The target was an OTU domain-containing protein from Rotaria magnacalcarata.

Target sequence: MIQDGNCFFRAISHQLYRDQEDHVHIRFLTIQYLIQNINDFKRFIGRDDQIVQKYINRMTTTSTCADYIAITTTALALNKNIIIHETGNTPIFIHGSDFIEHQLHVYYDVQKLNYHSIICLDDTLPFLSP

Starting minibinder: QKSREYNFVFLVPAEDGELTPAQIERARAFLRRRIDRLRAQGFRVLDPDTGEDFDLDQVAAQLLASFDEGYATITVRAVEQ

Structure prediction before any mutation:
Amino acid sequence: MIQDGNCFFRAISHQLYRDQEDHVHIRFLTIQYLIQNINDFKRFIGRDDQIVQKYINRMTTTSTCADYIAITTTALALNKNIIIHETGNTPIFIHGSDFIEHQLHVYYDVQKLNYHSIICLDDTLPFLSP
Amino acid sequence: QKSREYNFVFLVPAEDGELTPAQIERARAFLRRRIDRLRAQGFRVLDPDTGEDFDLDQVAAQLLASFDEGYATITVRAVEQ
């Protein structure tokens, strides 16, 4: 995994397309969804229009690390649930779809503060329930 | 000359980290495909611990050595030529 501020979007791109290079497109879809639904997110970002615009500009910039708002927005934008795995912890279920089988699985490396795609050594990734 | 490390995280289904030959070959096949792609892009692909070319015969040993609570990690270093 290339270690830069795009690691979350690269992990998602790999889960969707088996190629991490579509991360720019995934970030774009996330930001489009955020803008189109901004009123749902203002209580987490701030209600001041200048603060909201500054957040959007920062998150639109390639290499900006995904935060929790960006991760939850990505799940909704893609209509996919995102399962965040971390060694020693129960996986976190991020809601994005009502269809349980619509799952993308990423691994969070707490020591390096980055994300990786998960490669399952069984035939299929397990489906996790909230 | 630029160098980059790639970490690959595998979900290991057995609680004790034991792998069947089919699972080992699945991991080896995945890594072979990734290494071949990197070489086609002009990189030499190395084992970061030894500095030698990455050895696909070491995959089983590296998965077992890195296993921790359901996950195993293999790292390769790609060097532009």
């Amino acid at each position: 995994m290339i270690q830069d501020g795009n690691c979350f979007f690269r992990a998602i791109s790999h889960q969707l397309y088996r190629d991490q290079e579509d991360h720019v497109h995934i970030r774009f879809l996330t930001i489009q969804y955020l803008i189109q639904n901004i009123n749902d997110f203002k209580r987490f970002i701030g209600r001041d229009d200048q603060i909201v615009q500054k957040y959007i500009n920062r998150m639109t910039t390639t290499s900006t690390c995904a935060d929790y708002i960006a991760i939850t927005t990505t799940a909704l934008a893609l209509n996919k649930n995102i399962i965040i795995h971390e060694t020693g912890n129960t996986p976190i279920f991020i809601h994005g779809s009502d269809f349980i089988e619509h799952q993308l699985h990423v691994y969070y490396d707490v020591q390096k503060l980055n994300y990786h795609s998960i490669i399952c050594l069984d035939d299929t990734l397990p489906f996790l329930s909230p | 000359q630029k160098s980059r490390e790639y970490n690959f995280v595998f979900l290991v289904p057995a609680e004790d980290g034991e792998l069947t030959p089919a699972q080992i070959e699945r991991a080896r096949a995945f890594l072979r495909r990734r290494i071949d792609r990197l070489r086609a892009q002009g990189f030499r692909v190395l084992d970061p611990d030894t500095g030698e070319d990455f050895d696909l015969d070491q995959v089983a040993a590296q998965l077992l050595a890195s296993f921790d609570e359901g996950y195993a990690t293999i790292t390769v270093r790609a060097v532009e030529q």

All structures and binding changes described here were predicted by computer, not measured in the lab.

The first variant was Y6E+A14E+Q23M. On the binder, Tyr6 grazed the target's Gln20, Ala14 had no lasting contact, and Gln23, in the helix, rested against the target's Leu121. Predicted affinity was essentially unchanged, so the starting sequence remained the working design. Neither glutamate engaged the target, and Met23 simply took over the Leu121 contact.

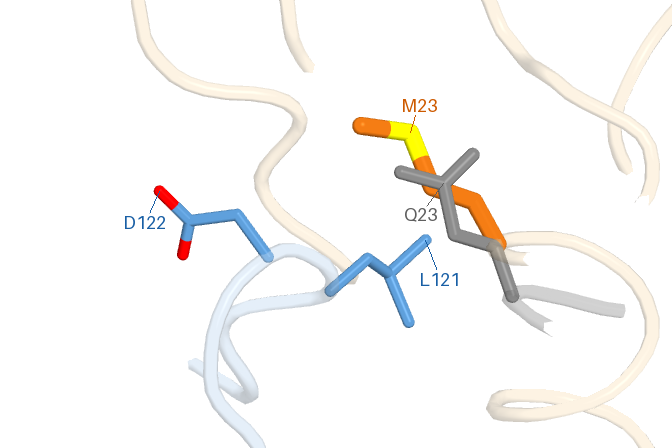
Q23M beside the target's Leu121 and Asp122, with the old side chain gray, the new one orange and target residues blue. These views use one predicted model apiece and draw its polar contacts as dashes; a bond that most other predictions lack is treated as absent in the text.

N7T+F8Y+L11Y changed the binder's first strand. Asn7 touched the target's His116 and Phe8 brushed its Ile119, while Leu11 lay against its Cys120 and Pro126 and formed backbone hydrogen bonds with its Ile119 and Leu121. Predicted affinity increased, and this became the working design. Thr7 kept His116, Tyr8 settled against Ile119, and Tyr11 retained the backbone bonds while reaching the target's His85, Ile118 and Leu125. The larger ring probably covered more of this mostly nonpolar patch, though the mutations were not separated.

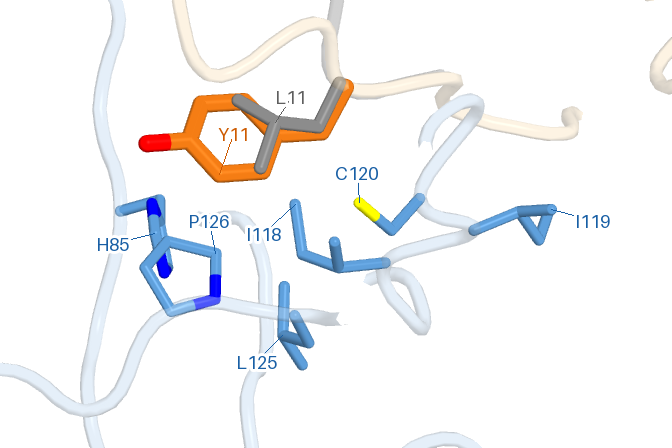
L11Y among the target's His85, Ile118, Cys120, Leu125 and Pro126.

Y6E+P13M+A14E replaced the peripheral Tyr6 and Ala14 along with Pro13, a loop residue touching the target's Cys120, Asp122 and Pro126. The variant was a better predicted binder and was carried forward. Met13 lay against Asp122 and Pro126 and made a backbone hydrogen bond to Asp122. Unlike proline, methionine has a backbone NH to donate, which may explain the gain, especially as the glutamates had shown no benefit in the first variant.

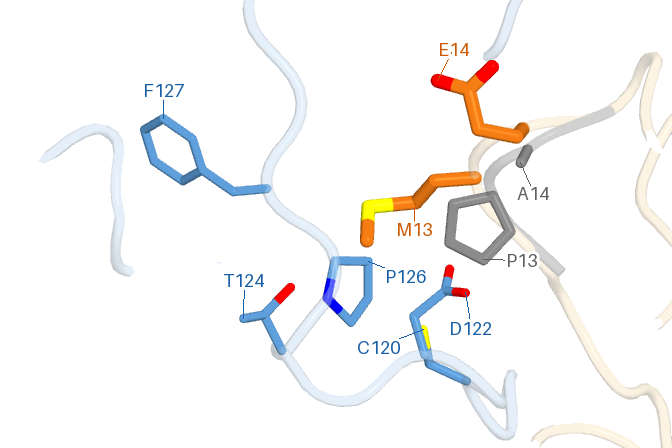
P13M and A14E near the target's Cys120, Asp122 and Pro126.

In E6I+R26K, the original Glu6 only skimmed the target's Met1 and Gln20. The binder's Arg26 touched the target's Leu121, hydrogen-bonded to its Asp122 backbone and formed a salt bridge with its Asp123. The variant scored below the working design. Ile6 made no contact, and Lys26 kept Leu121 and Asp122 but lost the salt bridge, perhaps because lysine is shorter and cannot bridge as many partners.

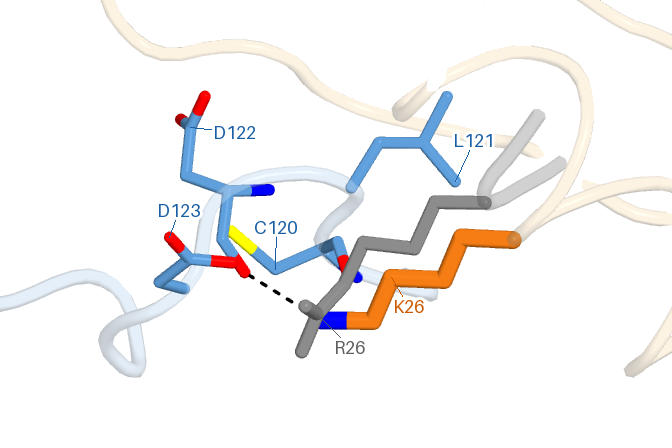
R26K beside the target's Leu121, Asp122 and Asp123.

M13S+Q23A shortened Met13, which lay on the target's Asp122 and Pro126, and Gln23, which touched its Leu121 and hydrogen-bonded to Asp122. Predicted affinity decreased. Ser13 hydrogen-bonded to Asp122 but no longer reached Pro126, and Ala23 kept only Leu121. Serine's added polar contact apparently could not repay what the two longer side chains had provided.

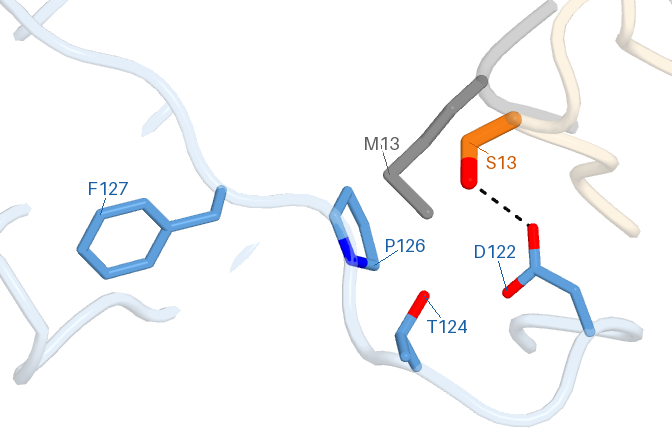
M13S near the target's Asp122 and Pro126.

R26E+F30H+Y71L altered Arg26, the partner of the target's Asp123, and Phe30, which lay on its Ile119. It also replaced Tyr71, on the binder's third strand, which hydrogen-bonded to the target's His85 and touched its Thr87, Tyr107 and Ile118. The combination was predicted to be severely damaging, and the binder could not be placed reliably. A glutamate facing Asp123 could repel it, but losing either aromatic residue might have mattered as much.

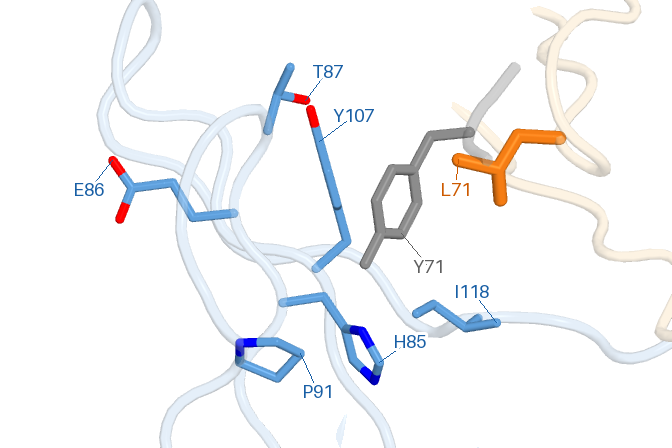
Y71L with the target's His85, Thr87, Tyr107 and Ile118.

With E6R+V12I+R37T came changes to the peripheral Glu6, to Val12 against the target's Leu121, and to Arg37, salt-bridged to the target's Asp19. Predicted affinity fell sharply, again without a trustworthy model of the complex. Loss of the salt bridge or crowding at position 12 was plausible, but there were no contacts to judge by.

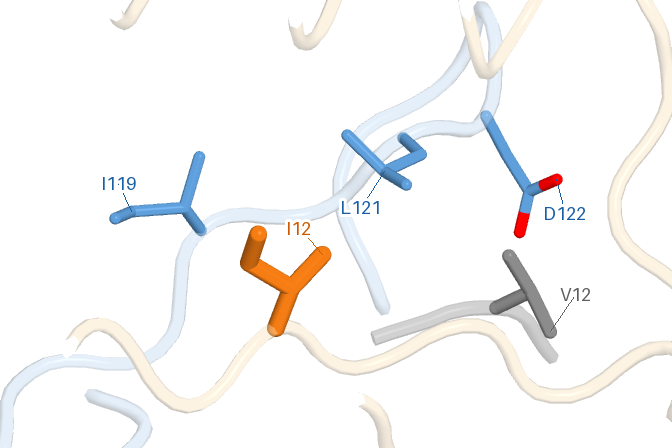
V12I near the target's Ile119, Leu121 and Asp122, with the variant laid onto the earlier design's pose.

E6Y+Y11F+R26K restored tyrosine at the peripheral position 6, removed the hydroxyl from Tyr11, which sat against the target's His85, Ile118 and Pro126, and replaced the salt-bridging Arg26. This was a poorer predicted binder. Phe11 kept the same neighbours, whereas Lys26 again lacked the bridge to the target's Asp123, the most visible candidate for the decline.

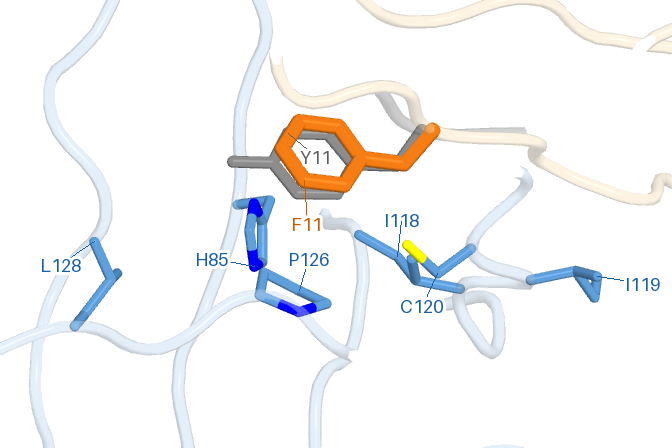
Y11F among the target's His85, Ile118 and Pro126.

In T7I+F10S+R37I, the original Thr7 held the target's His116 through a side-chain contact and a backbone hydrogen bond, Phe10 covered its Ile119 and Leu121, and Arg37 paired with its Asp19. The variant scored far below the working design. Ile7 touched the target's Met1 and His116 without the hydrogen bond, Ser10 reached only Leu121, and Ile37 touched nothing. Stripping a ring from two aliphatic side chains was probably costly, alongside the lost polar bonds.

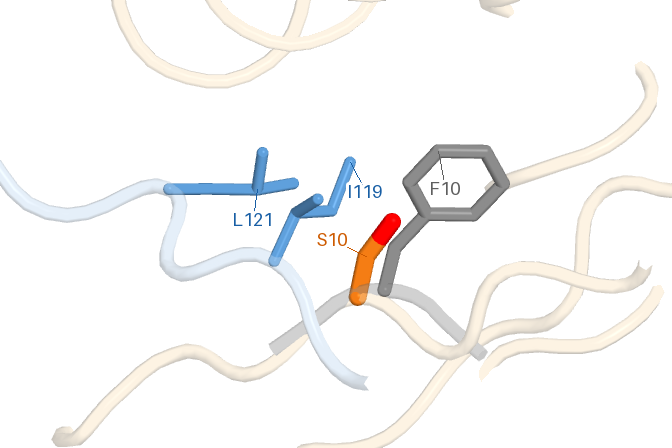
F10S beside the target's Ile119 and Leu121.

Q23F+R37W+E69T replaced binder residues with polar links to the target: Gln23 to Asp122, Arg37 to Asp19, and Glu69 to the backbone of Gly88. Predicted affinity dropped steeply. All these links vanished, although Phe23 still touched the target's Leu121. The binder's Tyr11 also lost His85 and its backbone bond to Leu121, suggesting that the strand pairing had loosened.

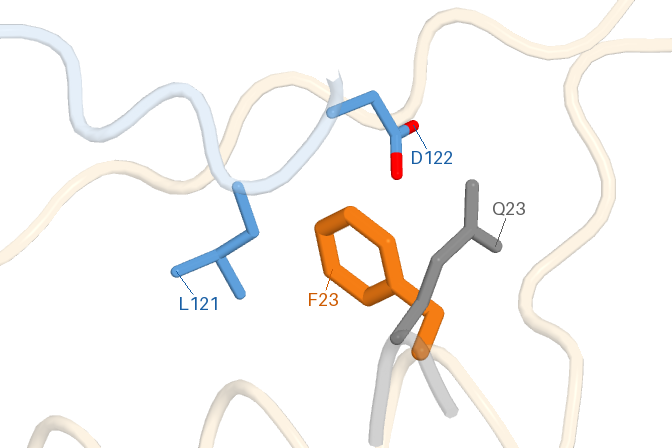
Q23F beside the target's Leu121 and Asp122.

L19F+D68E+Y71V involved Leu19, which had no stable contact, Asp68, next to the target's Thr87, and Tyr71, bonded to its His85. It was a much poorer predicted binder. Phe19 reached the target's Leu121 and Glu68 kept Thr87, but Val71 lost all of tyrosine's contacts. Valine was probably too short to fill that site, and it had no hydroxyl to offer.

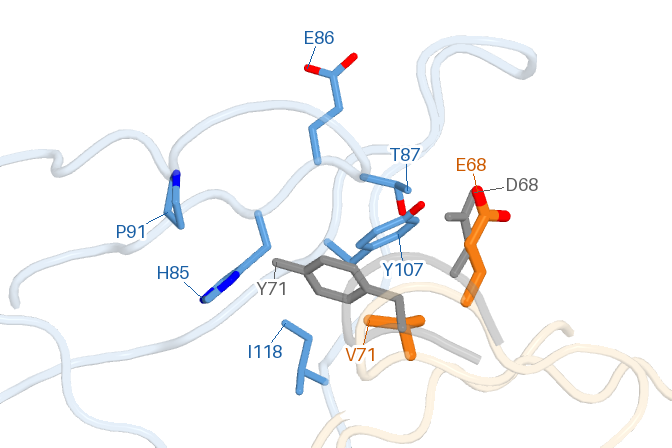
Y71V and D68E near the target's His85, Thr87, Tyr107 and Ile118.

Y11W+R26K+Y71T changed both tyrosines that met the target's His85 and Ile118, together with Arg26, the partner of its Asp123. The predicted damage was large. Trp11 extended to the target's His105 and Cys120, but Lys26 lacked the salt bridge and Thr71 merely grazed Thr87. A bigger ring at position 11 apparently could not offset those losses, and a hydroxyl on a short side chain did not replace Tyr71.

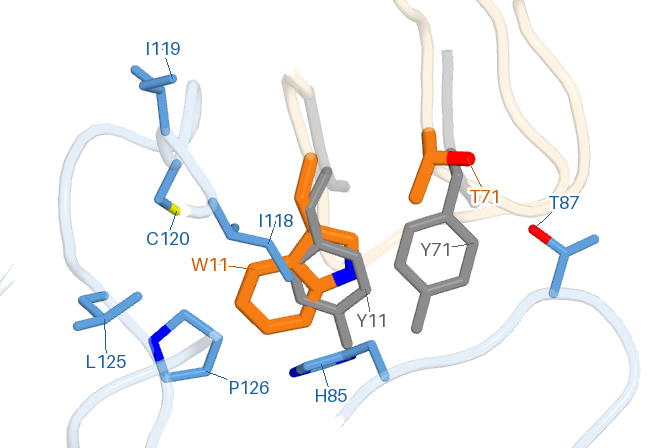
Y11W and Y71T near the target's His85, Thr87, Ile118 and Cys120.

E5M+L19Q+D68E concerned Glu5, which skimmed the target's Met1, the uninvolved Leu19, and Asp68, against the target's Thr87. The mutations were predicted to be tolerated, and the working design stayed as it was. The contacts at these positions were unchanged. Glu68 therefore seemed an unlikely cause of the earlier decline with Y71V.

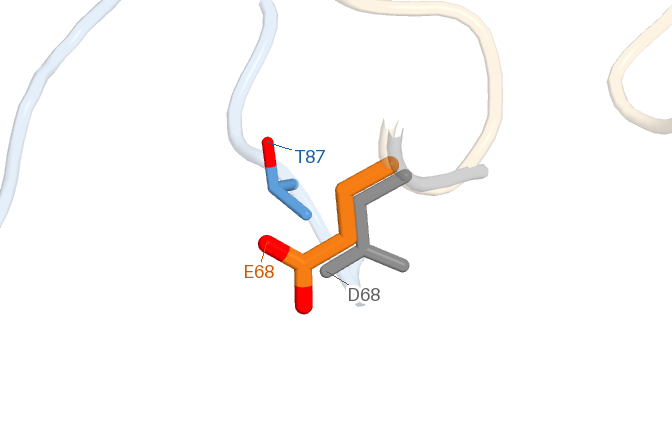
D68E beside the target's Thr87.

V9W+Y71Q enlarged Val9, which touched the target's Tyr107 and His116 and paired backbones with its Ile119, and replaced Tyr71 at the target's His85. Predicted affinity decreased greatly, leaving no dependable binding arrangement. Tryptophan may have been too bulky between the paired strands, though losing Tyr71 could have been enough.

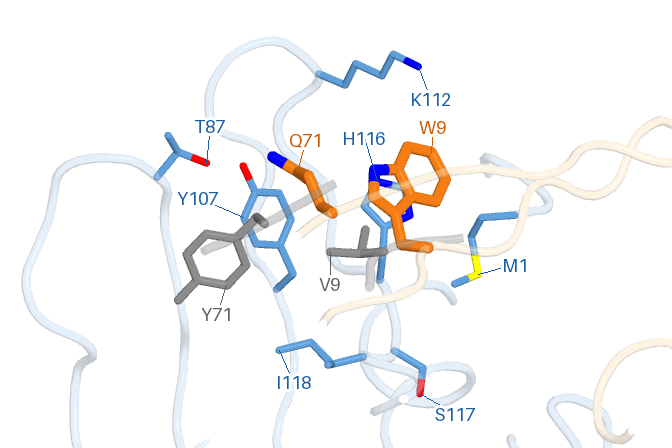
V9W and Y71Q near the target's Thr87, Tyr107, His116 and Ile118.

L19Q+D68P again changed the uninvolved Leu19 and the loop residue Asp68, neighbour of the target's Thr87. This variant scored well below the working design. Gln19 brushed the target's Asp122, Pro68 left Thr87, and the binder's Thr7 lost its hydrogen bond to His116. Since L19Q had been tolerated earlier, proline was the likelier cause, perhaps by distorting the loop leading to Tyr71.

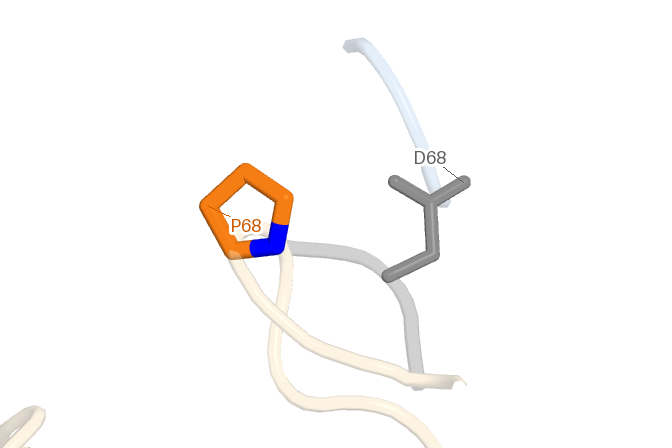
D68P, with the old binder laid onto the new pose and no target residue close enough to draw.

I24R+V76L changed Ile24 in the helix and Val76 in the third strand, neither in steady contact with the target. The pair was predicted to be advantageous and became the working design. The new residues also stayed clear of the target, while the binder's Tyr11 gained a contact with Cys120. That contact had also appeared in variants that did not improve, so the contacts did not explain the gain.

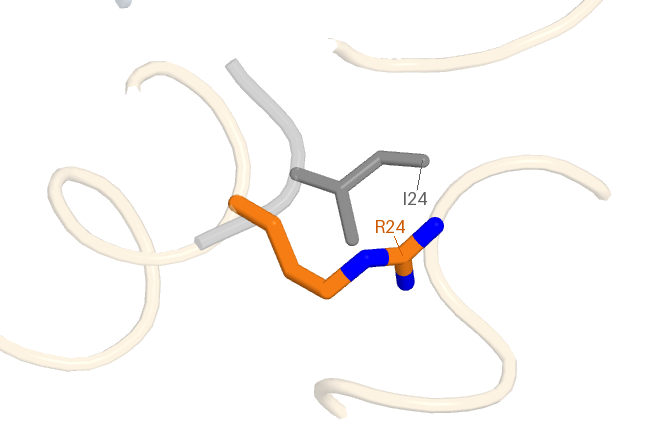
I24R, with no target residue close enough to draw.

In Y8L+Y11F+E52A, the original Tyr8 lay against the target's His14, Gln20 and Ile119, Tyr11 against its His85, Ile118, Cys120 and Pro126, and Glu52 touched none of it. Predicted affinity went down. Leu8 kept only Ile119, and Phe11 touched Cys120 and Leu125 but left its other side-chain partners. Reduced coverage probably mattered, although Phe11 had held its place in an earlier variant, so the missing hydroxyl alone could not be blamed.

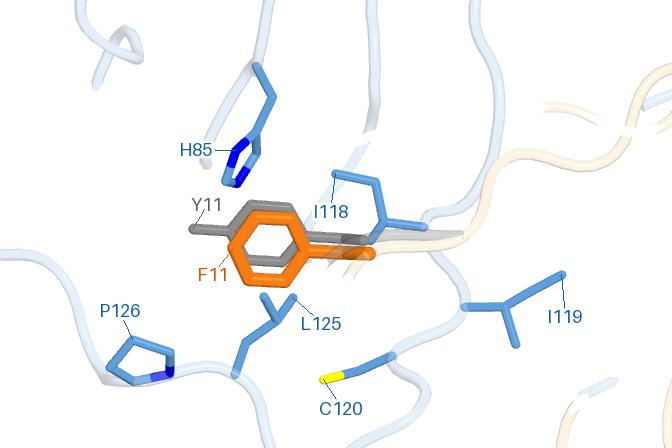
Y11F among the target's His85, Ile118, Cys120, Leu125 and Pro126.

E6F+T7K+A27I replaced Glu6, near the target's like-charged Glu21, Thr7, which touched its His116 and hydrogen-bonded to Gln20, and Ala27, against its Leu121. The result was a far poorer predicted binder. Phe6 made no contact, and Lys7 gained a salt bridge to the target's Asp109 but approached its Lys112 and lost the Gln20 bond. Ile27 still touched Leu121, while the binder's Val12 no longer did. Charge repulsion or crowding at Leu121 may have outweighed the new bridge.

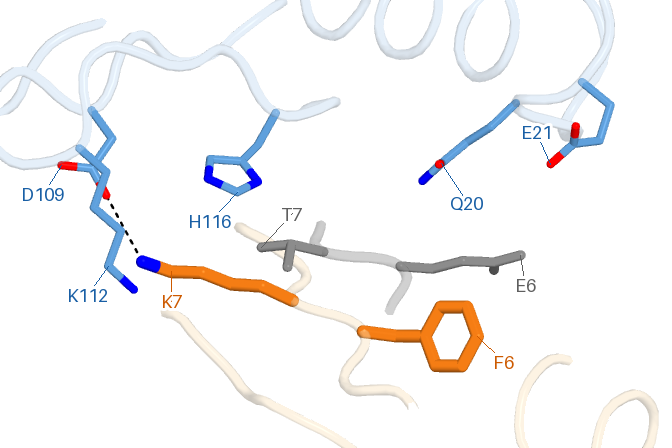
T7K and E6F near the target's Gln20, Glu21, Asp109, Lys112 and His116.

E6Y+Y11I changed Glu6, beside the target's Glu21, and Tyr11, spread across its His85, Ile118, Cys120 and Pro126. Predicted affinity decreased markedly. Tyr6 only grazed the target's Gln20, while Ile11 touched just Ile118 and kept the backbone bond to Ile119 but not to Leu121. A short, branched side chain probably could not span this patch.

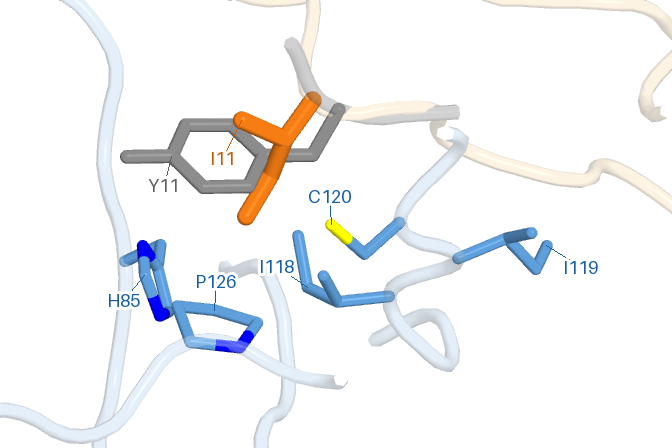
Y11I among the target's His85, Ile118, Cys120 and Pro126.

The best design overall was thus the one reached with I24R+V76L. It carried Y6E+N7T+F8Y+L11Y+P13M+A14E+I24R+V76L and was a far better predicted binder than the starting sequence, with a confidently modelled interface.

Final sequence: QKSREETYVFYVMEEDGELTPAQRERARAFLRRRIDRLRAQGFRVLDPDTGEDFDLDQVAAQLLASFDEGYATITLRAVEQ

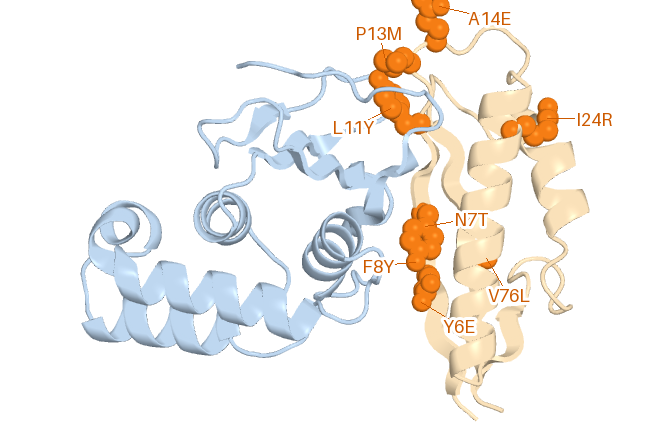
The final complex, with the target pale blue, the binder pale orange and side chains that differ from the start as orange spheres.

The predictions favored a binder strand paired with the target's Ser117 to Leu121. Along it, they favored small side chains at binder positions 7 and 9, aromatics at 8 and 10, and tyrosine at 11, followed by Val12 and a long side chain with a free backbone NH at 13. From the binder's helix, Gln23 and Arg26 met the target's Asp122 and Asp123, while Ala27 and Phe30 covered its Leu121 and Ile119. The binder's Tyr71 supplied a ring and a hydrogen bond at the target's His85, and every variant lacking it scored far lower.

Most of these preferences were inferred from combined mutations. With that caution, the predictions argued against shrinking the interface aromatics, adding bulk at binder positions 9 or 27, placing proline at 68, and replacing Arg26, even with lysine. Variants that replaced the binder's Glu6 or Arg37 also fared worse, although neither effect was isolated.